Designing a nanobody against a Bosea HicB family protein

The surface covered by this nanobody lay across the strands and adjoining loops of a HicB family protein from an unclassified Bosea. It mixed hydrophobic side chains with accessible backbone and several charged residues.

Target: MQFVAVIEKEPRSLYGGWFPDVPGAISVGTTLDECVASARSSLLAWAVDALAQGERLPSARALQEIQADRDVKAARKRGAVFVAVPLKLWG

Starting binder: QVQLQESGGGLVQAGGSLRLSCAASGTDFSLLYMGWYRQAPGKEREFVAAIMWSGRTFYADSVKGRFTISRDNAKNTVYLQMNSLKPEDTAVYYCAVITGGLITGRGTDYWGQGTQVTVSS

Predicted starting complex, target first:
């Protein structure tokens, strides 16, 4: 399953990422690639903790579905990059 | 280096309000995510609230509707307005510049020294 990350660059510094469908997961990086790697790790850590507490994982919406969200539209106007981030729980 | 200075903690009766502040100072650094964690005696540190530089907010379920996080980017300061306080909110509240996992705070390098909030019944 894949969750879409919204990645934005603060003009003076770093990339920051968040997931419309996973409010508890965020990411940071000095480059886009590092921020995506951070997003993978944060998503996994969040999912492991959620399942350990007996919670269900949220639905993973496709890019076209999340773009209707007000927060996502605002981020898109600021030049956000959208990345599909896989969640791999086996292993 | 980043230094974080919390203020606004104290003793308050249940149902009351407090406003915490955290000013960030130091050399050139990014304030992408700032937020608050808390730790009660004998418990693990838990996430309370965070705010992105763009204004997007994140809250623990236990504080939604009661706590409001905000920031002033010109002052590099984050605020936590705590309303309808309960005895369960009693903890040391830590400000952080969040660089790791939001829920656990693991990987986060910059923490304040903490400010005590005590809510009496």
């Amino acid at each position: 399953m894949q969750f879409v990350a919204v990645i934005e660059k603060e003009p003076r510094s770093l990339y920051g990422g968040w997931f419309p469908d996973v409010p508890g997961a965020i990411s940071v990086g000095t480059t886009l690639d590092e921020c995506v790697a951070s997003a993978r790790s944060s998503l996994l850590a969040w999912a492991v903790d959620a399942l350990a507490q007996g919670e269900r994982l949220p639905s993973a919406r496709a890019l076209q579905e999340i773009q209707a969200d007000r927060d996502v539209k605002a981020a898109r106007k600021r030049g956000a990059v959208f990345v599909a981030v896989p969640l791999k729980l086996w292993g | 280096q980043v230094q974080l200075q919390e203020s606004g903690g104290g003793l308050v009766q249940a149902g009351g309000s407090l406003r915490l502040s955290c000013a960030a100072s130091g050399t050139d650094f990014s304030l992408l995510y700032m937020g608050w964690y808390r730790q009660a005696p004998g418990k693990e540190r838990e996430f309370v609230a965070a705010i992105m530089w763009s204004g997007r907010t994140f809250y623990a379920d236990s504080v939604k509707g009661r706590f409001t996080i905000s920031r002033d980017n010109a002052k590099n300061t984050v605020y936590l307005q705590m309303n309808s306080l309960k005895p369960e909110d009693t903890a040391v509240y830590y400000c952080a510049v969040i660089t790791g996992g939001l829920i656990t705070g693991r990987g986060t390098d910059y923490w304040g020294q903490g400010t005590q909030v005590t809510v009496s019944s």

All structures and binding effects here were computed, not measured, and may be mistaken. Numbering is sequential along each chain, with no antibody scheme.

At the start, binder L32 and Y33 in CDR1 lay over target L14, I26 and V28. CDR2 covered target E8 and W18, while CDR3 reached target G24 and I26.

1. In a word, the prediction for L32→Q with Y33→T was worse. Binder L32 had rested against target E10, L14 and V28, while binder Y33 had hydrogen-bonded to the backbone of target G17 and S27. No reliable pose emerged, but glutamine probably suited the hydrophobic patch poorly, and threonine lacked tyrosine's reach.

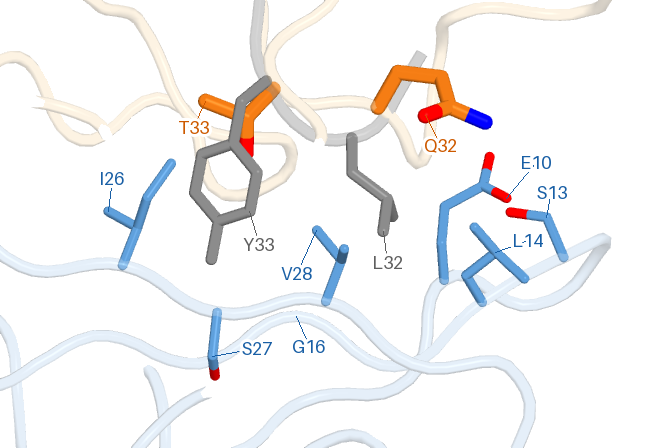
Y33→T and L32→Q overlaid on the earlier pose near target L14, I26 and V28, with old side chains gray, new ones orange and target residues blue. These views use one predicted model apiece and draw its polar contacts as dashes; only those that persist from model to model count as bonds in the text.

2. For predicted binding, L32→M with Y33→R was harmful. The variant could not be placed with confidence. Methionine preserved hydrophobic character, so suspicion fell on arginine, which put a charge where a ring had covered target I26 and V28, though neither was tested alone.

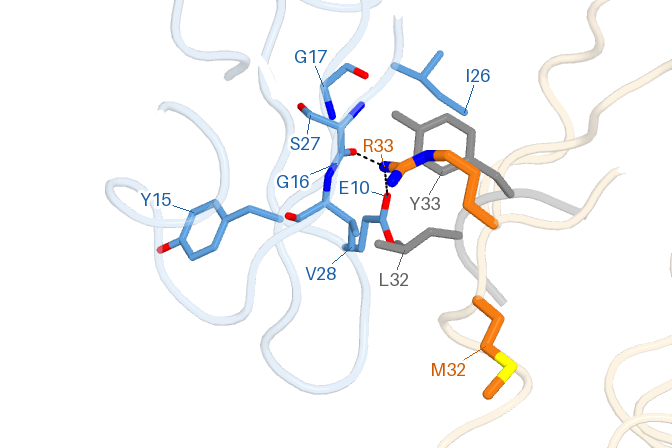
Y33→R and L32→M near target G17, I26, S27 and V28.

3. With Y33→Q and W53→H made, the binder was predicted to bind worse. Binder W53 in CDR2 had spread its indole over target E8, K9 and E10. The new contacts were uncertain, but giving up two large aromatic side chains plausibly reduced the buried surface.

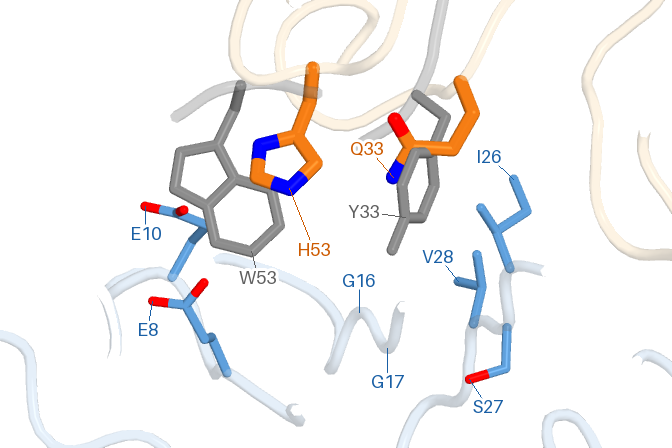
Y33→Q and W53→H near target E8, E10, I26 and V28.

4. The predicted affinity conferred by Y33→H and G100→H trailed that of the running best. Binder G100 in CDR3 had only grazed target I26. No dependable pose was found; histidine may have been too short for tyrosine's hydrogen bonds, too bulky for glycine's place, or both.

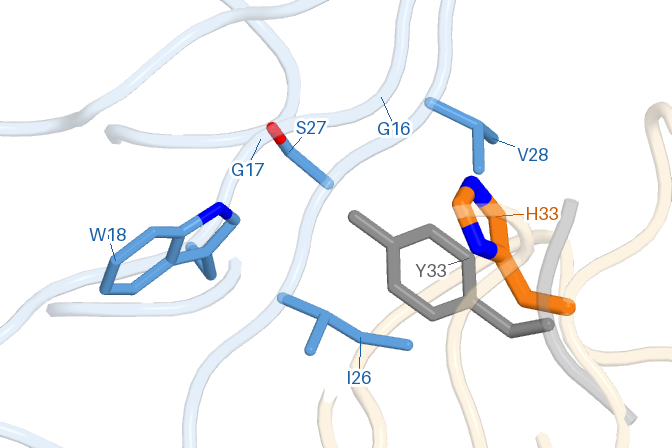
Y33→H overlaid on the earlier pose near target G17, I26 and S27.

5. Given Y33→L, M52→K and L102→Q, the binder was expected to bind worse. Binder M52 had contacted target E8, G16 and W18, and binder L102 had covered target G24 and I26. The pose was unresolved, but making both polar while removing the tyrosine hydroxyl could have weakened all three loops' contacts.

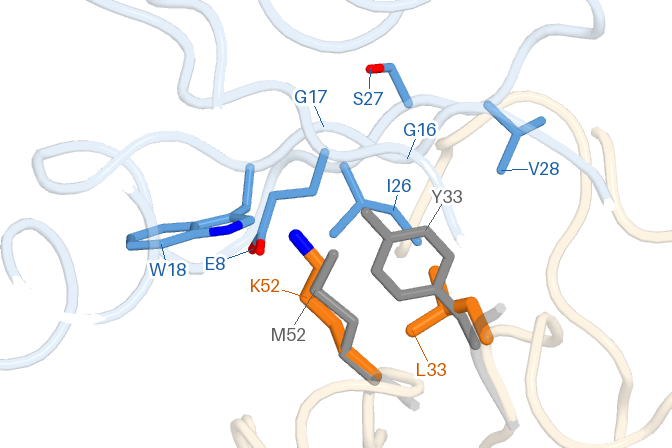
Y33→L and M52→K overlaid on the earlier pose near target E8, W18 and I26.

6. In brief, the prediction for S30→I, T99→S and G101→N was far better. Binder position 30 traded a hydrogen bond to target S13 for packing and a backbone hydrogen bond with target R12. Binder S99 and N101 made only light contact, yet nearby G100 and L102 gained backbone hydrogen bonds to target I26 and G24, respectively, and binder R106 formed a salt bridge with target D49. CDR3 seemed to have settled more closely, outweighing some packing lost elsewhere. All three replacements were carried forward.

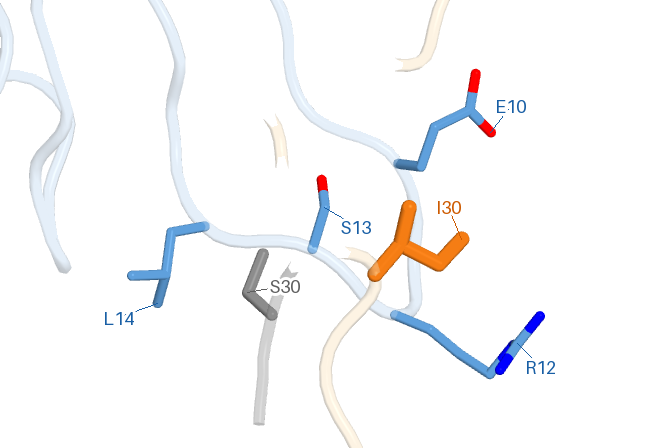
S30→I near target E10, R12, S13 and L14.

7. For modelled binding, R56→Y, F58→A and G100→W were very harmful together. Tyrosine could not reproduce arginine's salt bridge to target D71, and alanine lacked the ring that had met target P23. Tryptophan may also have disturbed the backbone bond to target I26, although no trustworthy pose confirmed this.

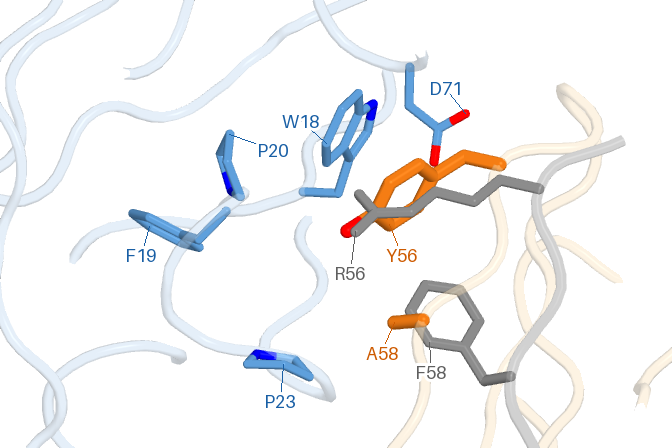
R56→Y and F58→A near target W18, P23 and D71.

8. Once I30→W, S54→R and N101→L were made, the binder was predicted to bind far worse. Its placement was uncertain. Possible causes included tryptophan crowding target R12, arginine repelling target R78, and leucine offering no polar partner near target D49.

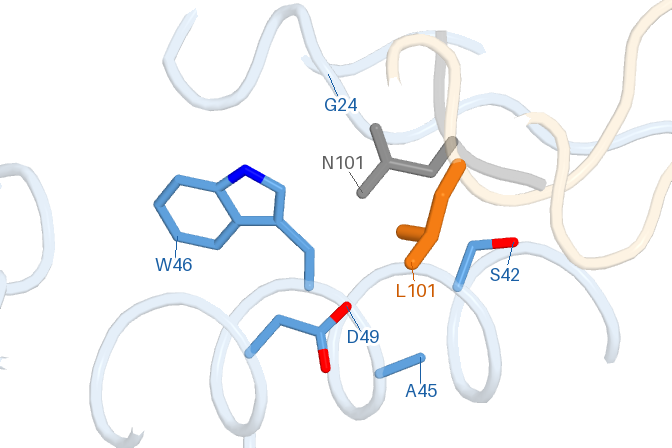
N101→L near target G24, S42, W46 and D49.

9. The computed affinity with L32→Y, Y33→I and G100→S fell far below that of the running best. No convincing pose was obtained. Isoleucine could not supply the side-chain hydrogen bonds to target G17 and S27, and the other replacements added bulk that may have fitted poorly.

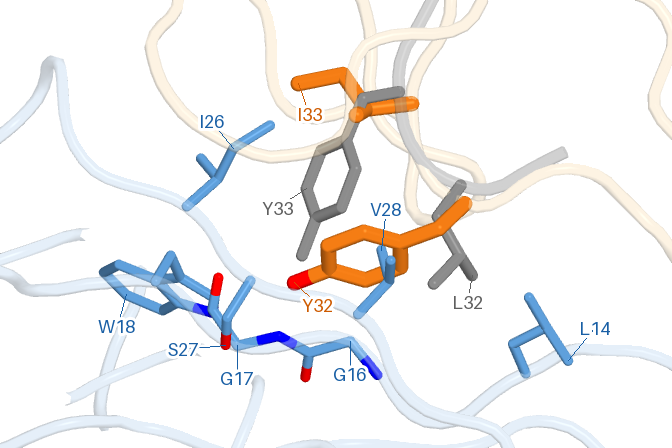
L32→Y and Y33→I near target L14, G17, S27 and V28.

10. A binder given I30→D and L102→I was expected to bind worse. Binder I102 kept leucine's contacts with target G24 and I26, whereas binder D30 lost the packing and backbone bond to target R12, despite their opposite charges. Position 30 looked the likelier cause, though binder R56 also lost packing against target D71.

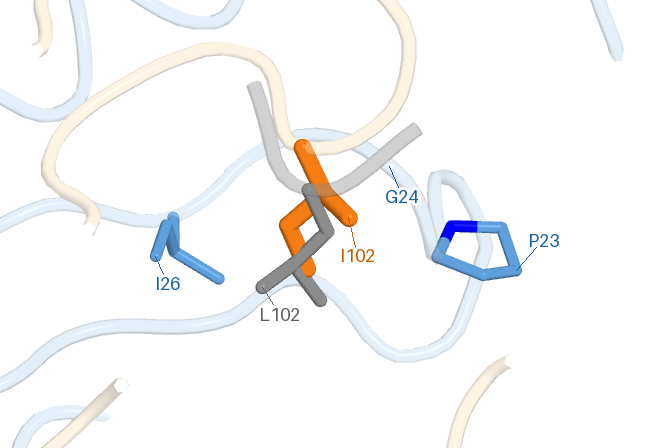
L102→I near target P23, G24 and I26.

11. Summed up, the prediction for L32→S, M52→N and G100→W was far worse. Small polar residues replaced the hydrophobic cover over target L14, V28 and W18, and tryptophan again displaced a glycine that had paired with the target backbone. Without a reliable pose, these remained possible explanations.

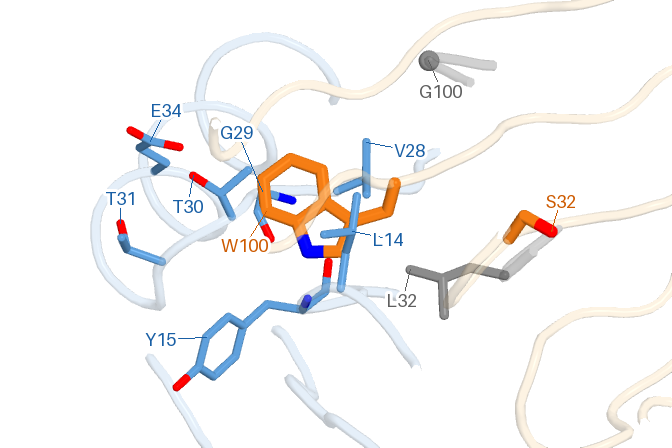
G100→W and L32→S overlaid on the earlier pose near target L14, Y15, V28 and E34.

12. For predicted binding, the combination of I30→D, L32→W and S54→Q was detrimental. Binder W32 reached widely, including to target E8, K9 and E10, while binder D30 moved onto target L14 and V28, and binder Q54 met target R78. However, hydrogen bonds to the backbone of target R12 and S27 disappeared, and binder W53 lost its packing against target E8. The large ring may have gained contacts at its neighbours' expense.

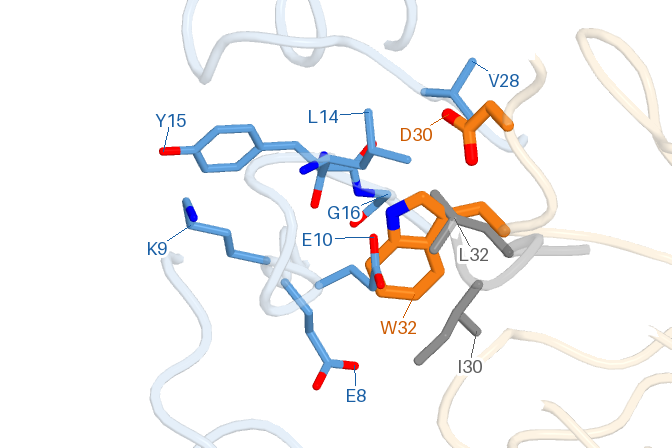
L32→W and I30→D near target E8, E10, L14 and V28.

13. With L32→P and F58→Y in place, the binder was predicted to bind better. Binder P32 retained target L14 and V28 and added G16, while binder I30 gained a backbone bond to target L14. Binder Y58 made only glancing contacts, and Y33 lost its bond to target S27. Proline may have steadied CDR1, but its effect was not isolated. Both replacements joined the running best.

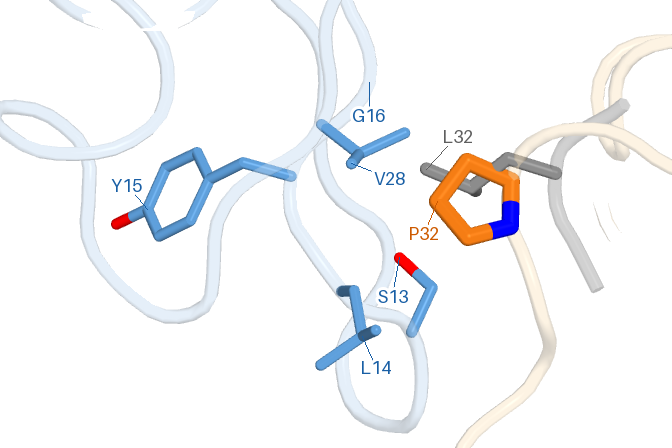
L32→P near target L14, G16 and V28.

14. The modelled affinity conferred by M52→F, L102→I and I103→N roughly equalled that of the running best. Binder F52 kept target E8 and G16 but lost W18, binder I102 preserved leucine's contacts, and binder N103 merely brushed target G24 and W46. New packing against target D71 and A45 perhaps balanced the loss. The variant was not kept.

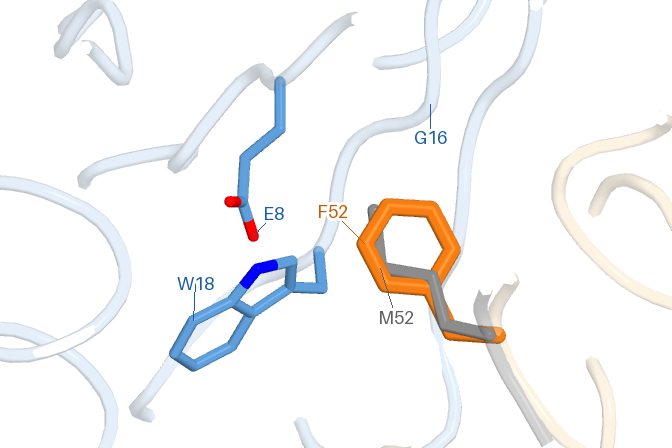
M52→F near target E8, G16 and W18.

15. Given M52→F, I103→N and T108→A, the binder was expected to bind better. Here binder F52 covered target E8, G16 and W18 alike. Binder W53 and N101 gained hydrogen bonds to target S13 and S42, respectively, although backbone bonds to target L14 and I26 were lost. Compared with the preceding variant, either keeping L102 or adding A108 could have mattered; the latter made no steady contact, so the explanation remained incomplete. All three replacements were retained.

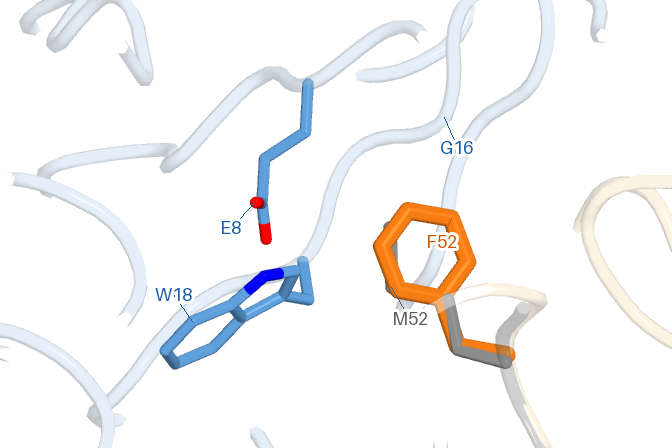
M52→F beside target E8, G16 and W18.

16. In a word, the prediction for P32→L, W53→F and L102→I was worse. Binder F53 still covered target E8, K9 and E10 but, lacking the indole NH, lost the hydrogen bond to target S13. Binder L32 added target G16, while binder I102 lost packing against target G24. The bond to target S42 also vanished, and new ones from binder S54 to target E8 and R78 apparently did not compensate.

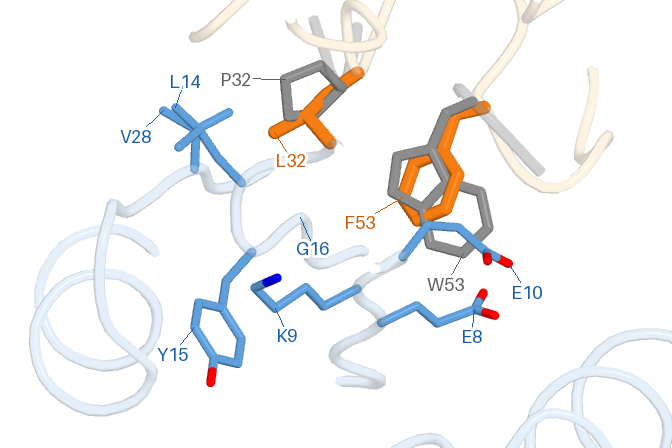
W53→F and P32→L near target E8, K9, E10, L14 and V28.

The best design overall was variant 15, carrying S30→I, L32→P, M52→F, F58→Y, T99→S, G101→N, I103→N and T108→A. Its interface was confidently modelled, and its predicted binding far surpassed that of the start.

Final binder: QVQLQESGGGLVQAGGSLRLSCAASGTDFILPYMGWYRQAPGKEREFVAAIFWSGRTYYADSVKGRFTISRDNAKNTVYLQMNSLKPEDTAVYYCAVISGNLNTGRGADYWGQGTQVTVSS

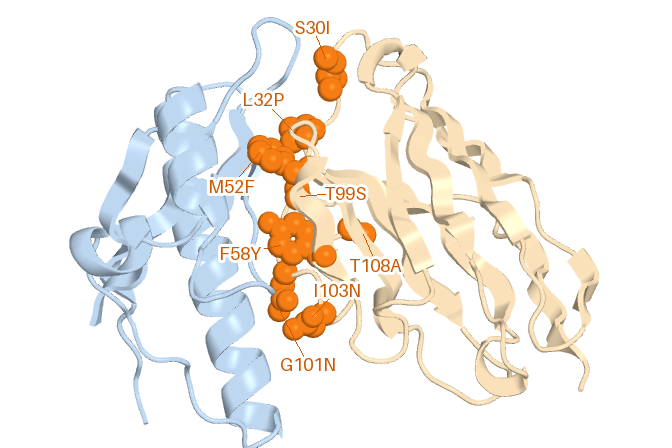
The final complex, with the target pale blue, the binder pale orange and side chains differing from the start as orange spheres.

The predictions favored hydrophobic cover over the target's strands, together with hydrogen bonds to its backbone. In CDR1, that meant isoleucine at 30 against target R12, a compact nonpolar residue at 32 over target L14 and V28, and tyrosine at 33 reaching target G17. In CDR2, it meant aromatic rings at 52, 53 and 58 against target W18, E10 and P23, respectively, and arginine at 56 opposite target D71. In CDR3, it meant glycine at 100, polar asparagine at 101 near target S42 and D49, and leucine at 102 on target G24 and I26.

Because replacements came in groups, these individual preferences were inferences. Taken together, the predictions argued against replacing binder Y33, enlarging G100, placing aspartate at 30, or putting polar or bulky aromatic side chains at 32.